Side-chain swaps in a minibinder against a ParB/Sulfiredoxin domain

An aspartate stands out at this site, a charged residue set in a loop among leucine, phenylalanine and isoleucine. It belongs to the target, a ParB/Sulfiredoxin domain-containing protein from Betaproteobacteria. All structures here were computed rather than measured, as was every judgment of whether a swap raised, lowered or preserved binding.

Target sequence: MAKIIPDILKDHILPFDWDVRKVWELSADVIEVLTSEFVYLLKLPLWSSVSKQGLLFDICPMDVIHDPHASIYQAQRLQQTELRYPIEVLTVKGKRWVLDGVHRVAKSFTLNKSALFVRFHDESVIPSIKIG

Starting binder, 89 residues: GPPSLYSALFSPEGRAFVISFQDGVVTVHVLEGLDAEDRESKNRHLRRRIREAGREDPAFARRLRRELARFAEDPAVRELIRFIDELLA

A model of the two together, with the target as the first chain:
């Protein structure tokens, strides 16, 4: 199934796919960051409202936070999300790209957590995590 | 900034009609083989989003109706067109 990226996301999605398991294997310090620094992601249609394979960018995390019926699938994922893992962020030319953890940002916001734990990676890691 | 929308309408025929509204341009693409776990709730959410976008840009509803007309044989699309006609009335 071909991936369709909405224009509103063009500056928020990396031009390559990556293997999240390889991201988890990277060495990086965990640091504490304000949740508010990541809230902008919750207002972008980053999620698929359905569980079927293929990415359908048709719902904002904030929509699900405010109305679980907007996506029963994502509401269940949000309920099951664990906060013990840090957010994985790639920095490229001073810009931050969340590689993993948008559900953890959403859940932290829902629980009124002022801080998140984050691991920052620089662009040198891209060859080791990239798919294709 | 100007209003935008990216969402989908789910048909009982197993289609998703992906709706994009950005910079005054509305497009609709069809994807086959997709269904929502709760199609009615998702489509209700979409209708709320369309009403909100139409309030911010009155031409949006007219443009969306025009794009949807190509798919009017689909029952979910017909229902959405009726909803939009009520908005435009």
């Amino acid at each position: 199934m071909a991936k369709i990226i909405p224009d509103i996301l063009k500056d928020h999605i990396l031009p390559f796919d990556w293997d999240v398991r390889k991201v988890w294997e990277l060495s990086a310090d965990v640091i504490e960051v304000l949740t508010s620094e990541f809230v902008y992601l919750l207002k972008l249609p980053l999620w698929s409202s359905v569980s079927k394979q293929g990415l359908l960018f048709d719902i904002c995390p904030m929509d699900v936070i405010h109305d679980p019926h907007a996506s029963i699938y994502q509401a269940q994922r949000l309920q099951q999300t664990e906060l013990r893992y840090p957010i994985e962020v790639l920095t490229v030319k001073g810009k931050r790209w969340v590689l993993d953890g948008v559900h953890r940002v959403a859940k932290s916001f829902t629980l009124n957590k002022s801080a998140l734990f984050v691991r920052f990676h620089d662009e040198s890691v891209i060859p080791s995590i990239k798919i294709g | 900034g100007p209003p935008s929308l990216y969402s989908a309408l789910f048909s009982p025929e197993g289609r998703a009609f992906v709706i994009s509204f950005q910079d005054g341009v509305v497009t609709v693409h069809v994807l086959e083989g997709l269904d929502a776990e709760d199609r009615e709730s998702k489509n209700r959410h979409l209708r709320r989003r369309i009403r909100e976008a139409g309030r911010e840009d009155p031409a949006f509803a007219r443009r969306l109706r025009r794009e949807l007309a190509r798919f009017a044989e689909d029952p979910a699309v017909r229902e959405l067109i009726r909803f939009i006609d009520e908005l435009l009335a």

The binder initially met the target with its first two strands, a loop and its first helix, where Lys42 formed a salt bridge with that aspartate, Asp58. Each step swapped binder residues in the incumbent, the best design up to that point.

Step 1. Tyr6 went to Leu, Val18 to Ala and Arg49 to Asn. Tyr6, on the first strand, had rested against target Pro6, Pro45 and Phe57; Val18, on the second, had grazed target Leu56; and helix residue Arg49 had paired with target Asp63. Predicted binding trailed the incumbent's. No reliable pose emerged, so lost bulk and lost charge could not be told apart as causes.

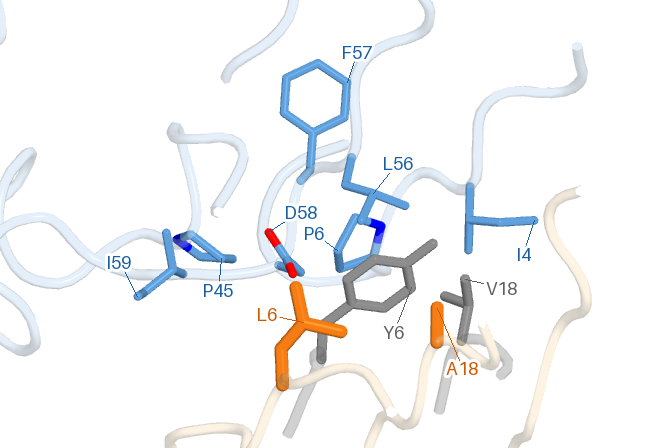
Tyr6 to Leu and Val18 to Ala near target Pro6, Pro45, Leu56 and Phe57, with old side chains gray, new ones orange and target residues blue. Each close-up shows one of several predicted models, with close polar atoms joined by dashes; only those that persist from model to model count as bonds in the text.

Step 2. Ala8, a first-strand residue brushing target Leu56 and Asp58, went to Ser. Modelled affinity stood far above the incumbent's, and the swap was kept. Ser8 hydrogen-bonded to Asp58, and binder Ser7 gained a backbone-to-backbone bond with it, while Lys42 lost its salt bridge. The small hydroxyl probably satisfied the carboxylate while letting the strand lie close.

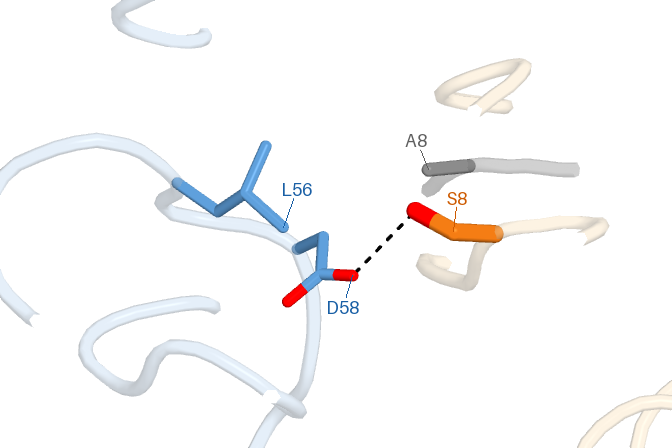
Ala8 to Ser beside target Leu56 and Asp58.

Step 3. Tyr6, now against target Ile8 and Pro45, went to Phe. Computationally, this binder compared favorably with the incumbent and replaced it. Phe6 kept those contacts and added target Cys60, while binder Asp38 reached target Ile72. Without its hydroxyl, the ring presumably fitted this nonpolar patch better.

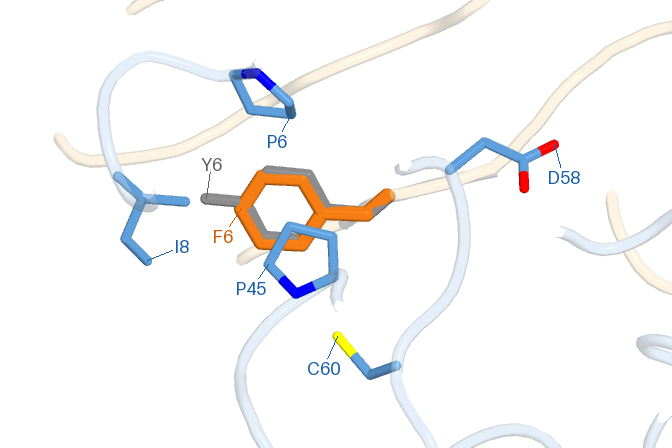
Tyr6 to Phe among target Ile8, Pro45 and Cys60.

Step 4. Phe6 went to Leu and, in the helix, Ser41 to Gln and Lys42 to Leu. Phe6 had touched target Ile8, Pro45 and Cys60, Ser41 had skimmed His69, and Lys42 had contacted Ser49 and Ser71. The variant was predicted to be much the weaker binder. Leu6 lost Ile8 and Cys60, Leu42 lost Ser49, and the Ser7 backbone bond disappeared. The strand may have been less well seated, though no single swap could be blamed.

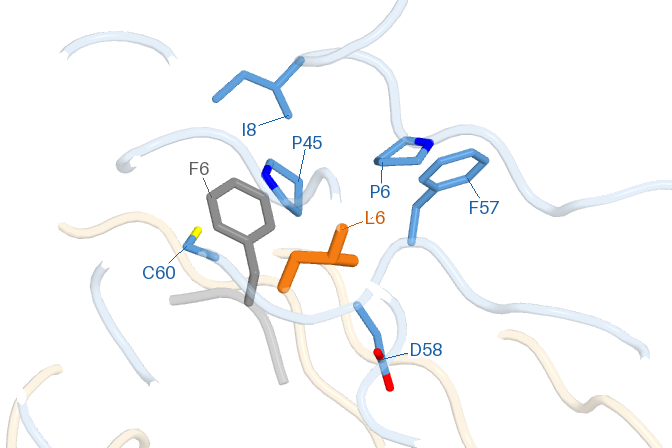
Phe6 to Leu near target Pro6, Ile8, Pro45 and Cys60.

Step 5. Gln22, lying against target Ile8 from the second strand, went to Arg. The computed consequence was weakened binding. Arg22 still touched Ile8, and contacts shifted elsewhere without clearly explaining the decline. A charge may be unwelcome beside that hydrophobic side chain.

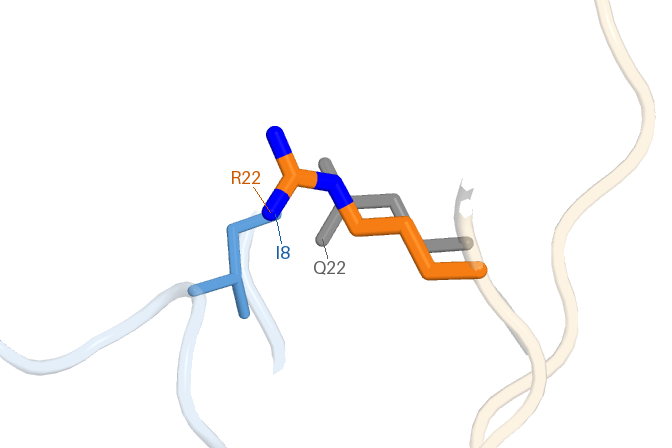
Gln22 to Arg beside target Ile8.

Step 6. Leu31, a third-strand residue touching target Ile4, went to Glu. The binder ended up binding about as well as before in the model, and Leu stayed. Glu31 leaned on target Leu56 instead, suggesting a position exposed enough to accommodate a charge.

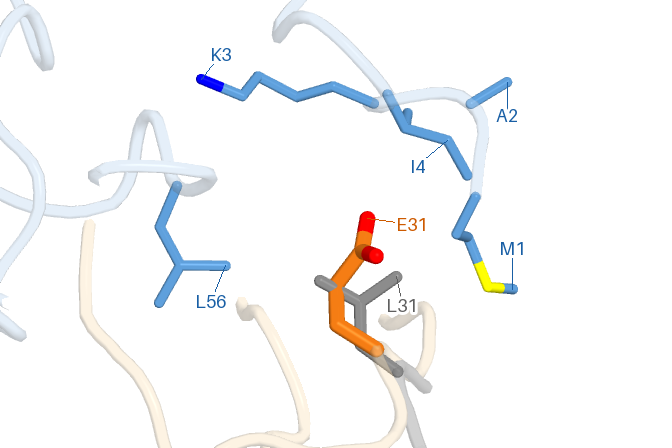
Leu31 to Glu near target Ile4 and Leu56.

Step 7. Phe6 went to Pro, Leu31 to Thr and Lys42 to Arg. The old residues had met the target's Ile8 patch, Ile4, and Ser49 with Ser71, respectively. Predicted binding fell far behind the incumbent's, with no dependable pose. Proline lacks both an aromatic ring and a backbone NH and suits strands poorly, making it a plausible but unproven cause.

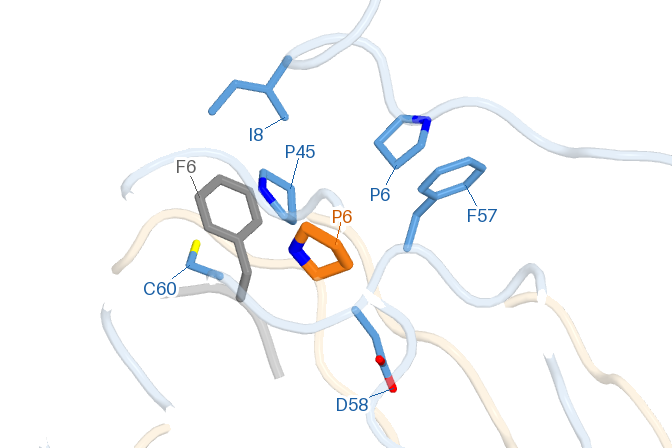
Phe6 to Pro near target Ile8, Pro45 and Cys60.

Step 8. Phe10 went to Tyr, Asp35 to Glu and His45 to Asp. First-strand Phe10 had lain on target Val50, which loop residue Asp35 barely reached; helix residue His45 had hydrogen-bonded to target Asp67 and touched His69 and Ala70. Expected affinity stood far below the incumbent's. The complex could not be modelled confidently, but repulsion between Asp45 and target Asp63 and Asp67 may have contributed.

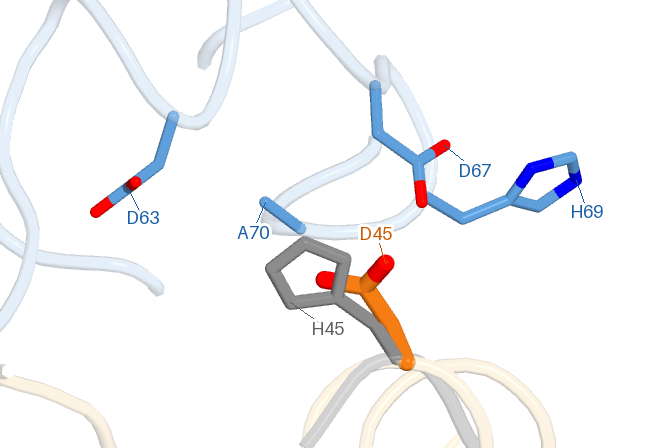
His45 to Asp, laid onto the earlier design's pose, near target Asp63, Asp67, His69 and Ala70.

Step 9. Val18, in faint contact with target Asp58, went to Ile. Computationally, this binder compared unfavorably with the incumbent. Ile18 pressed on both Leu56 and Asp58 of the target, so added contact was no guarantee of improvement. The extra methyl group perhaps crowded the aspartate.

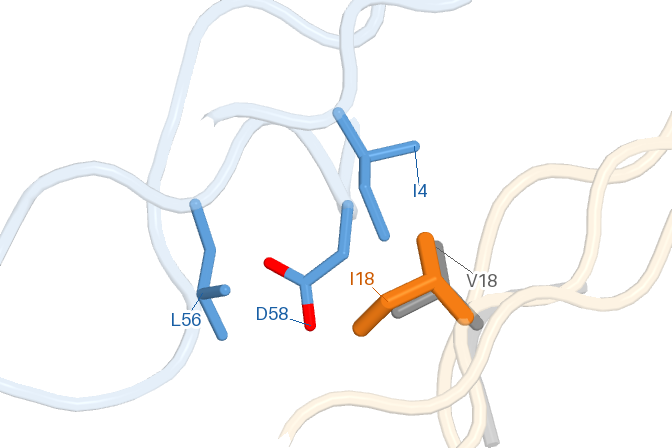
Val18 to Ile beside target Leu56 and Asp58.

Step 10. Phe6 returned to Tyr and, in the loop, Leu34 went to Met and Glu37 to Gln. Phe6 had covered the target's Ile8 patch, Leu34 had touched Met1, Gln53 and Leu56, and Glu37 had grazed Lys52. The variant was modelled as by far the weaker binder. Tyr6 lost Cys60, Met34 retained only Leu56, and Gln37 found no lasting partner. Step 3 implicated the restored hydroxyl, and the loop swaps may have added to the cost.

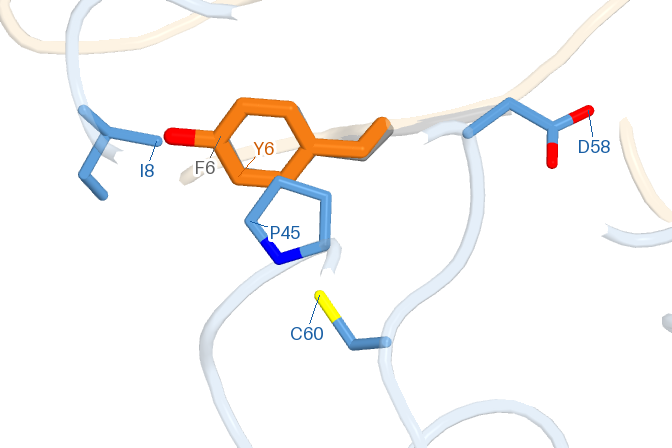
Phe6 to Tyr among target Ile8, Pro45 and Cys60.

Step 11. Ser8 went to Gly, Asp35 to Met and Glu37 to Arg. Ser8 had bonded to target Asp58, while the two acids had lightly touched Val50 and Lys52, respectively. The predicted consequence was greatly weakened binding, without a trustworthy pose. Glycine removed the hydroxyl that helped in step 2, and the loop became more positive near target Lys52; either could have mattered.

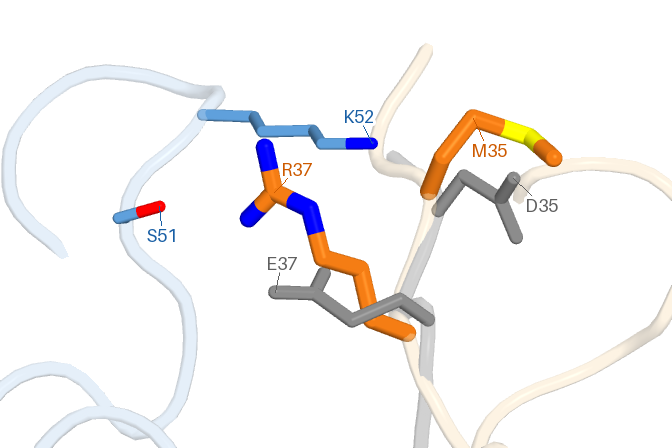
Glu37 to Arg and Asp35 to Met, laid onto the earlier design's pose, near target Ser51 and Lys52.

Step 12. Phe6, against target Ile8, Pro45 and Cys60, went to His. The binder ended up with worse computed binding. His6 traded Cys60 for target Pro6, and both the Ser7 backbone bond and Asp38's hold on target Ile72 vanished. Like tyrosine, this more polar ring apparently suited the patch less well.

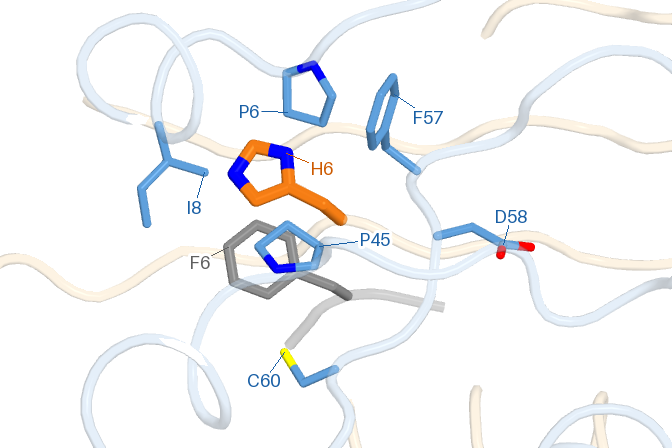
Phe6 to His near target Pro6, Ile8, Pro45 and Cys60.

Step 13. Phe10, resting on target Val50, went to Glu. Predicted binding trailed the incumbent's by a wide margin. Glu10 scarcely reached Val50. The swap probably sacrificed hydrophobic cover while bringing a negative charge near target Asp58.

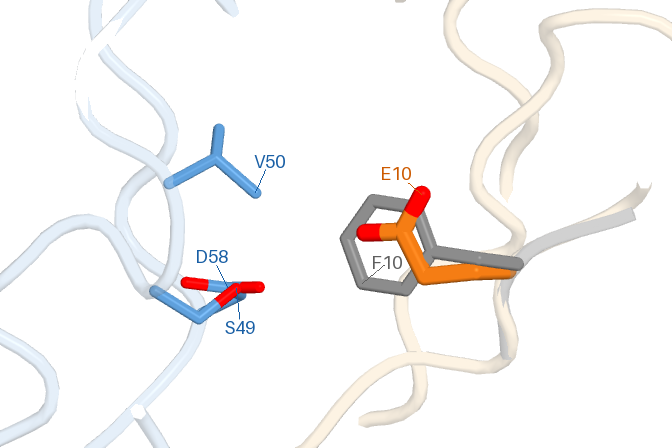
Phe10 to Glu near target Val50 and Asp58.

Step 14. Pro2 went to Gly, Gln22 to Val and Leu34 to Val. Pro2, near the chain's start, had no stable partner; Gln22 had touched target Ile8, and Leu34 Met1, Gln53 and Leu56. Modelled affinity stood above the incumbent's, and all three swaps were carried forward. Gly2 remained free, Val22 only brushed Ile8, and Val34 kept Gln53. Elsewhere, binder Phe10 gained target Leu56, Asp35 gained Lys52, and Ser41 bonded to the His69 backbone. Smaller side chains may have let their neighbors settle, but the credit could not be divided.

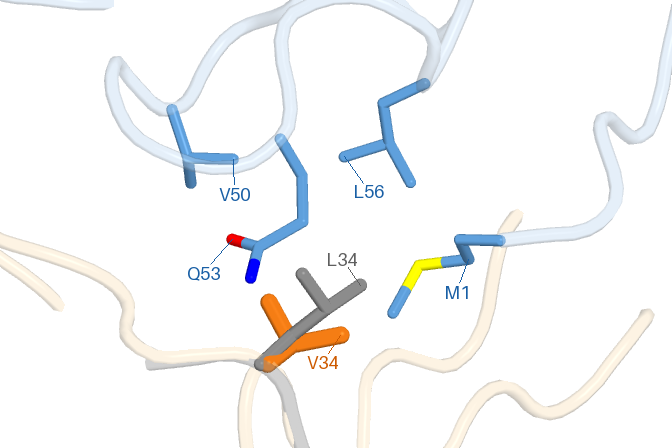
Leu34 to Val near target Met1, Gln53 and Leu56.

Step 15. Ser20, a second-strand residue with no persistent target contact, went to Arg. Computationally, this binder bound comparably to the incumbent, which stayed. Arg20 hydrogen-bonded to the backbone of target Ile4 and lay on Pro6. The cost of ordering a long, flexible side chain may have offset those gains.

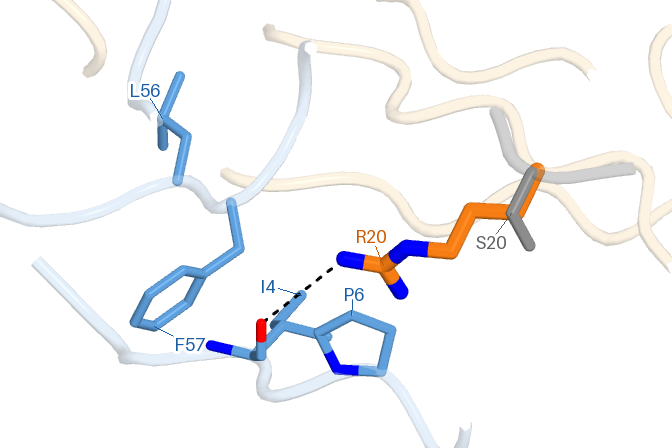
Ser20 to Arg near target Ile4 and Pro6.

Step 16. His45, bonded to target Asp67 and touching His69 and Ala70, went to Tyr. The variant was predicted to be neither stronger nor weaker, and His was retained. Tyr45 covered the same residues without the hydrogen bond, and binder Ser41 lost its bonds to His69. Ring packing may therefore matter more here than those particular bonds.

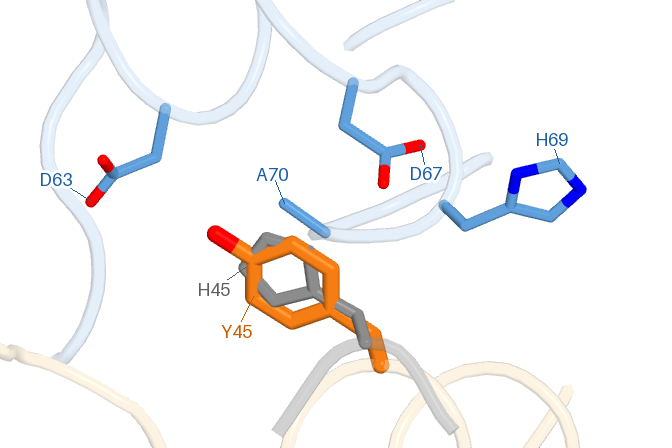
His45 to Tyr near target Asp67, His69 and Ala70.

The best design overall came from step 14 and was predicted to bind far better than the start, with a confidently modelled interface. It carried Pro2 to Gly, Tyr6 to Phe, Ala8 to Ser, Gln22 to Val and Leu34 to Val.

Final sequence: GGPSLFSSLFSPEGRAFVISFVDGVVTVHVLEGVDAEDRESKNRHLRRRIREAGREDPAFARRLRRELARFAEDPAVRELIRFIDELLA

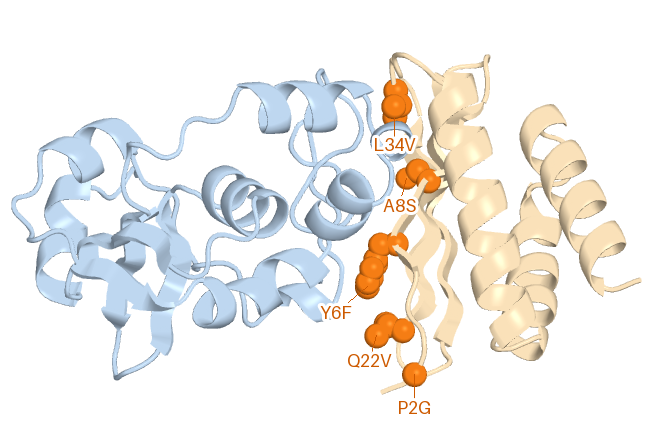
The final complex, with the target pale blue, the binder pale orange and side chains that differ from the start shown as orange spheres.

Against this target, the predictions favor a first strand that carries much of the interface: phenylalanine at binder position 6 on target Ile8, Pro45 and Cys60; the backbone of position 7 and a serine at 8 bonded to Asp58; and a hydrophobic ring at 10 over Val50 and Leu56. They disfavor polar rings at 6, glutamate at 10, isoleucine at 18 and arginine at 22, while tolerating the charges tried at 20 and 31.

With less direct evidence, they favor valines at 22 and 34, and acids at 35 and 37 facing target Lys52 and Ser51. On the helix, they accept histidine or tyrosine at 45, and the final model paired binder Arg48 and Arg49 with target Asp67 and Asp63, so negative charge on that face is probably best avoided.